The target is the ATP synthase epsilon chain from Clostridia.

Target sequence: MGKLFHLSVLTPEHEFYSGEVDMLDMSASDGRLCVLADHAPTVVGLTEGEMSFRDSRGVLRWAAASDGFMTVTQDETVVMLQSAEWPEDIDRVRAERSERAAREALLQQQDRQSYLMNQAMLLRAMTRLRVSQHHRVNQ

Starting binder: MSSERELLERVMRFLERFSEEVREAKEHSRKREEELGEPPDEIRILDRIERISERAKERVRKLLEELE

Backbone model:
Amino acid sequence: MGKLFHLSVLTPEHEFYSGEVDMLDMSASDGRLCVLADHAPTVVGLTEGEMSFRDSRGVLRWAAASDGFMTVTQDETVVMLQSAEWPEDIDRVRAERSERAAREALLQQQDRQSYLMNQAMLLRAMTRLRVSQHHRVNQ
Amino acid sequence: MSSERELLERVMRFLERFSEEVREAKEHSRKREEELGEPPDEIRILDRIERISERAKERVRKLLEELE
């Protein structure tokens, strides 16, 4: 168990998580970012991806995180996301349909704005599918 | 090739959108409170989220200033 720091994960509609953790792993524009208690103060833009952290009991938690941003300070790390989902809350069938629809739209897309929109939808769907695999099942 | 300024400007636009969505959520929660006659803890949580978002906007603004 490493040194703990306070993590707050917020969406516009609610507080997704609040608690003490010893690590946070996020997707940033230049790759993966791991935050530990000694991380220097900073502001980071986040991209759609898997979020993970280990709570004070040593339990590793995963969530699908949208784009957003993160601030790291001496007292806490705050992650602000447009949306976040726990593995058990992800509708896997709907996520698969969204993935296929986005891939099909990208094959047909002719304008830049629609292309960027469909890329974002695809990335979100793939993230939700990957995170849903962390849902505990006896198989 | 993306400059640090471009990244911070994108973060600022996100924060502005985020803060607007929080304000909208607060208004919706206030209307439910008026209709039901009970104050929900939701408004207190959303106030905290809004304050954090506004502080983050201030930090990003200062970082943009440092890039000149």

All structures and binding effects here are model predictions, so experiments might show something different.

Problem: The starting binder, our first reference, has no reliable docked position, so its contacts are unknown. What does A56→L in helix 2 do?

Solution: The calculation disfavors it. The mutant also lacks a dependable pose, leaving no contacts to explain why.

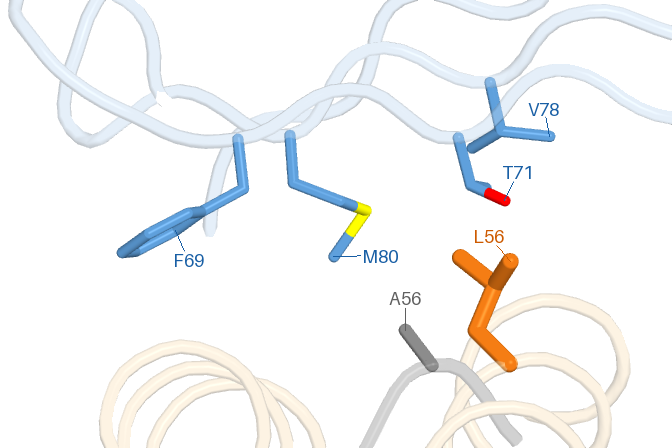
Binder A56→L near target F69, T71, V78 and M80, with the old side chain gray, the new one orange and target residues blue. In every panel, a dashed line is a polar contact in that particular model; the text counts only contacts that most of the models share.

Problem: How does the undocked reference respond to A25→L in helix 1 with L46→R in helix 2?

Solution: The calculation is essentially indifferent, and the reference stays. L25 rests against target P12 and E13, and R46 hydrogen-bonds to the E13 backbone, without an overall gain.

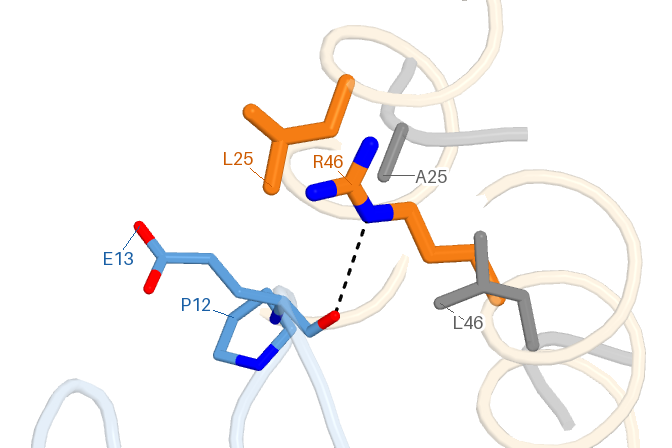
Binder L46→R and A25→L with target P12 and E13.

Problem: What if I49→K swaps a hydrophobic helix 2 side chain, its partners still unknown, for a charged one?

Solution: This mutant is disfavored. No trustworthy pose emerges, so the cause remains open.

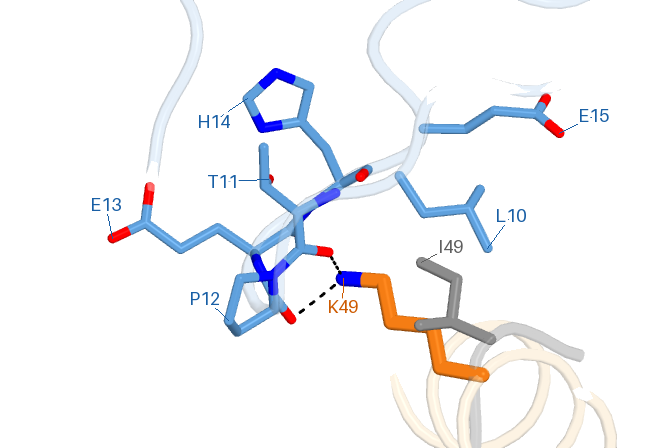
Binder I49→K beside target residues L10 through E15.

Problem: V11→A shrinks a helix 1 side chain, and D47→Q removes a helix 2 charge. Neither old residue has established contacts. How does the pair fare?

Solution: The calculation strongly favors it, making it the new reference. The binder now docks, with A11 against target F69 and Q47 making no lasting contact. Alanine may let the helix approach the aromatic ring more closely, though neither mutation is tested alone.

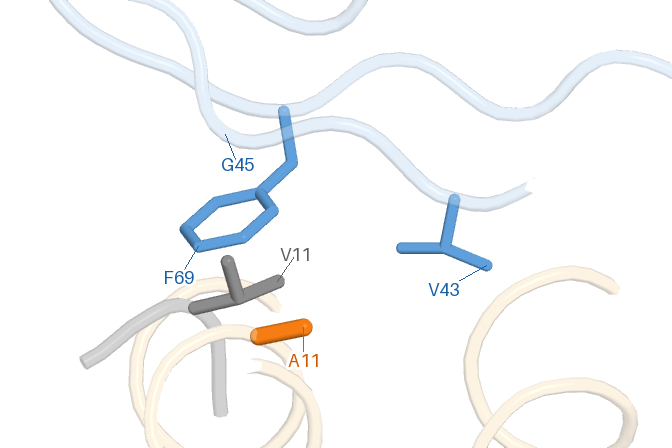
Binder V11→A with target V43, G45 and F69.

Problem: Binder F14, in helix 1, lies against target G68, F69, M80, L81 and Q82. What comes of F14→M?

Solution: It is strongly disfavored, and the docking becomes uncertain. Methionine is hydrophobic too, but probably cannot cover this patch as a broad, rigid ring does.

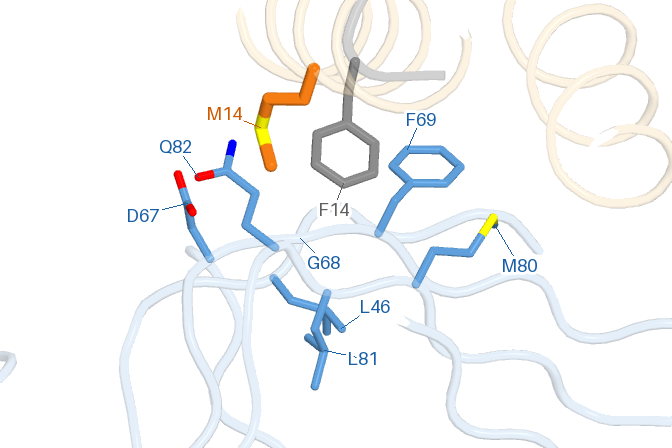
Binder F14→M with target G68, F69, M80, L81 and Q82.

Problem: One turn along, binder F18 contacts target L10, T11, P12 and M80. How is F18→N received?

Solution: The calculation strongly disfavors it and finds no dependable pose. A small polar amide likely leaves this largely nonpolar surface poorly covered.

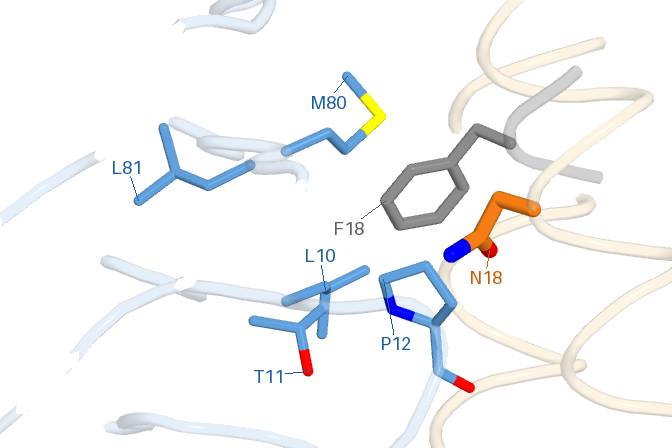
Binder F18→N with target L10, T11, P12 and M80.

Problem: Binder R10 in helix 1 leans on target F69, while V60 in helix 2 grazes target V43. What follows from R10→D with V60→H?

Solution: The pair is disfavored. H60 settles against V43, but D10 only brushes F69. Losing arginine's long side chain from the ring may outweigh the added packing, although the two effects cannot be separated.

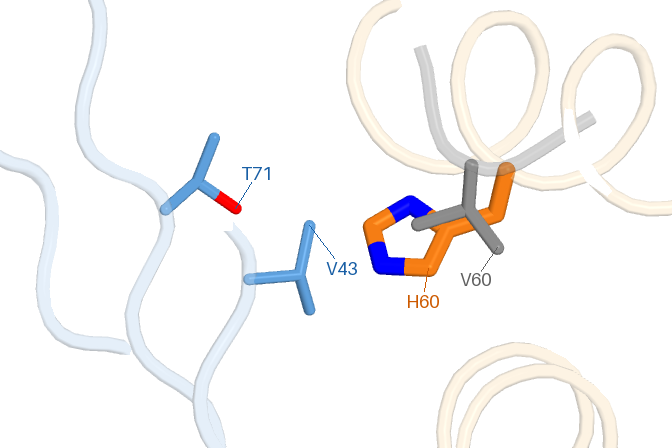
Binder V60→H with target V43 and T71.

Problem: In helix 2, binder R48 forms a salt bridge with target E15. What does R48→Y do?

Solution: The calculation disfavors the swap. Y48 merely skims target S8, L10 and E15, and such light contact apparently cannot replace the charge pair.

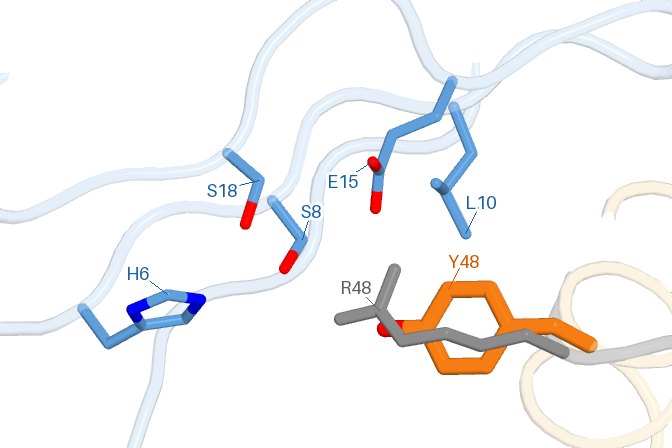
Binder R48→Y with target S8, L10 and E15.

Problem: F18→H puts a different ring in place of the one touching target L10, T11, P12 and M80. What happens?

Solution: The mutant is strongly disfavored and cannot be placed reliably. Together with the asparagine result, this suggests that the site needs a large nonpolar side chain, and a smaller polar ring falls short.

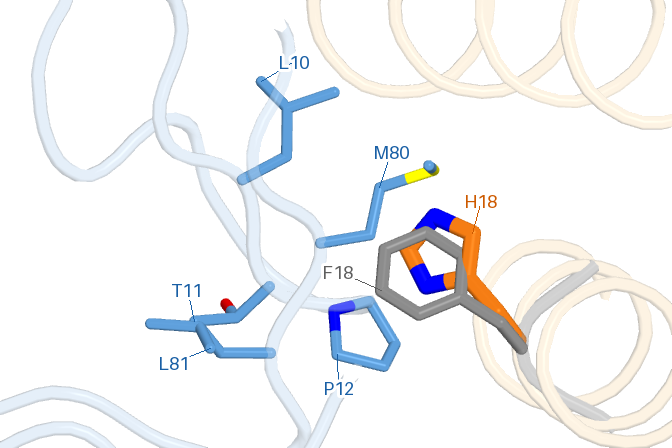
Binder F18→H, laid onto the reference's pose, with target L10, T11, P12 and M80.

Problem: Binder A11 touches target F69, and binder F14 spans the patch from G68 and F69 to Q82. How do A11→V and F14→K fare together?

Solution: They are strongly disfavored, with no settled pose. Valine may crowd F69, and lysine brings a charge to a hydrophobic patch. Either could be responsible.

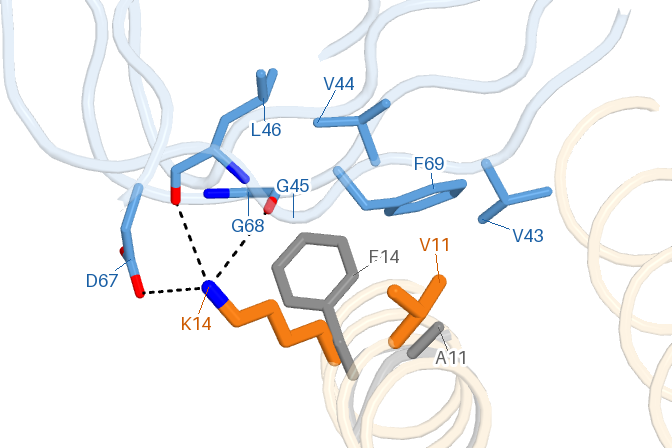
Binder F14→K and A11→V with target V43, G45, G68 and F69.

Problem: A11→E changes the residue against target F69, and R48→Q changes the partner of target E15. What is the result?

Solution: The calculation strongly disfavors this mutant, whose docking is unresolved. Glutamate is probably too large and charged for position 11, and neutral glutamine cannot form a salt bridge, but their shares of the loss are unknown.

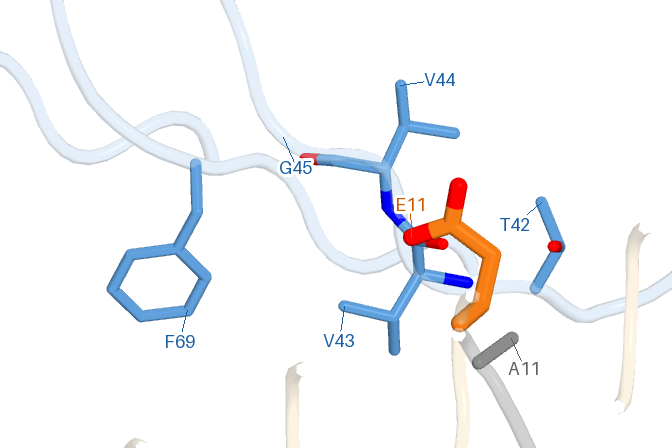
Binder A11→E with target V43, G45 and F69.

Problem: In the reference, binder L46 rests on E13 in a target loop. What does L46→R do alone?

Solution: It is strongly favored and becomes the reference. R46 keeps the packing and adds a hydrogen bond to the E13 backbone, while binder A56 gains contact with target T71. Arginine's reach and hydrogen-bond donors likely help secure the loop. Its earlier, neutral showing came with A25→L and before the mutations at 11 and 47, so context seems to matter.

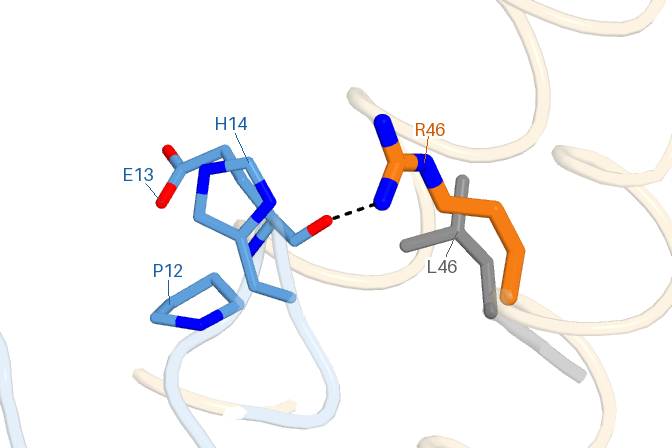
Binder L46→R with target P12, E13 and H14.

Problem: Binder L7 in helix 1 lightly touches target V43, G45 and F69, and R46 bonds to the target E13 backbone. What about L7→V with R46→L?

Solution: The calculation strongly disfavors the combination. V7 grazes only V43 and F69. L46 still lies on E13, but the hydrogen bond disappears, as does the contact of binder A56 with target T71. Undoing the previous gain probably explains much of this.

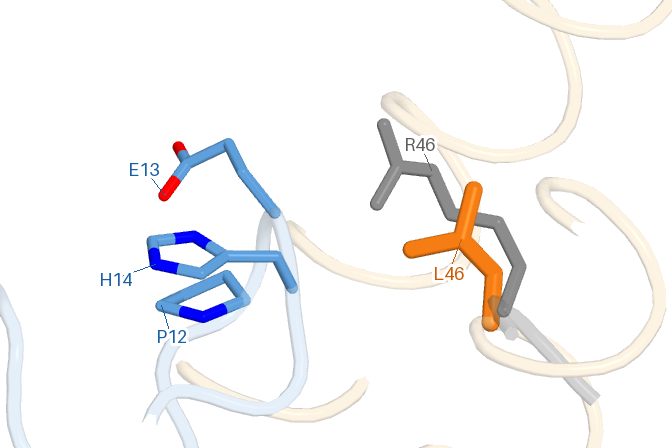
Binder R46→L with target P12, E13 and H14.

Problem: In helix 1, binder L15 sits on target M80, and R17 just reaches target Q82. How do L15→I and R17→P turn out?

Solution: The pair is favored, giving a new reference. I15 stays on M80, and P17 has no persistent target contact. The hydrogen bond from binder R46 moves from the backbone of target E13 to that of P12, and binder V60 stops packing against target V43. Proline usually strains a helix, and these contacts neither explain the gain nor assign it to one mutation.

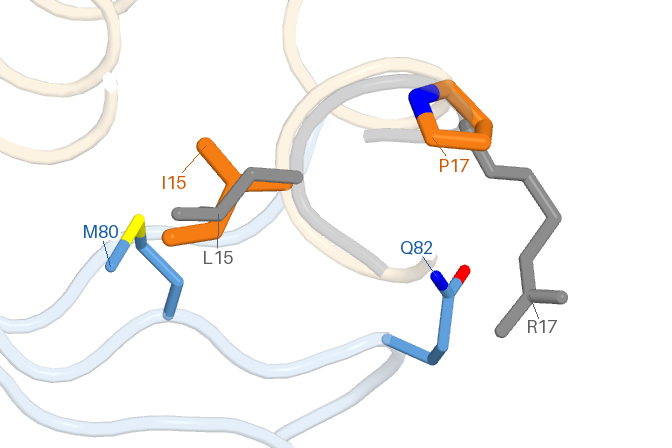
Binder L15→I and R17→P with target M80 and Q82.

Problem: Binder A25 makes no regular contact with the target. What does A25→L do by itself?

Solution: It is strongly disfavored by the calculation. L25 finds no steady partner either. Binder E21 and V22 leave target P12, and E21 moves away from the like-charged target E13. Meanwhile binder L7 gains packing on target F69, and V60 and L63 on target V43. The added bulk may shift the binder away from the P12 loop.

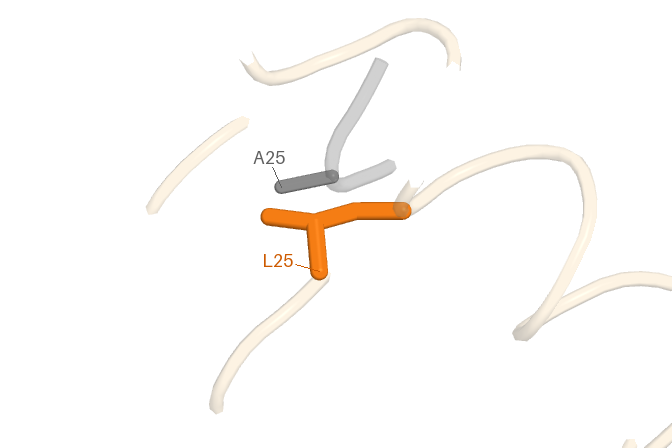
Binder A25→L, with the old binder laid onto the new pose and no target residue close enough to draw.

Problem: Binder L7 brushes target V43, G45 and F69, and A56 nestles against target T71 and M80. What do L7→G and A56→L do together?

Solution: The calculation strongly disfavors them, and no reliable pose remains. Glycine may loosen helix 1, while leucine may overfill the space at 56, consistent with its earlier result alone.

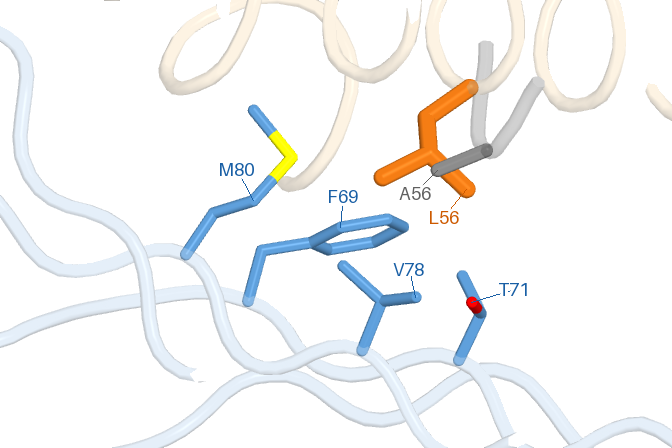
Binder A56→L with target F69, T71, V78 and M80.

The best design carries V11→A, L15→I, R17→P, L46→R and D47→Q. The calculation strongly favors it over the start and places it confidently on the target.

Final binder: MSSERELLERAMRFIEPFSEEVREAKEHSRKREEELGEPPDEIRIRQRIERISERAKERVRKLLEELE

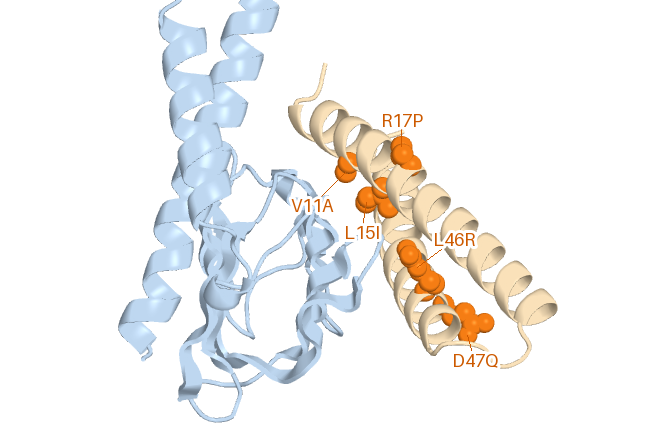
The final complex, with the target pale blue, the binder pale orange and side chains that differ from the start as orange spheres.

The predictions favor hydrophobic coverage of this target's strands. Binder F14 covers the patch around target F69 and M80, and F18 covers target L10, T11, P12 and M80, with phenylalanine preferred to every replacement tried. Binder I15, I49 and I52 extend the nonpolar face across target M80, L10 and V78. Small alanines appear to suit binder position 11, against target F69, and 56, against target T71 and M80.

Around that core, the predictions favor arginine at binder 46 to bond with the backbone of the target's P12–E13 loop, at 48 to pair with target E15 and, less certainly, at 10 to lie on target F69. Binder R55 also forms a salt bridge with target E76, though no mutant tests it. They argue against polar or charged residues at binder 14, 18 and 49, against losing the positive charge at 48, and against extra bulk at 25, 56 and probably 11.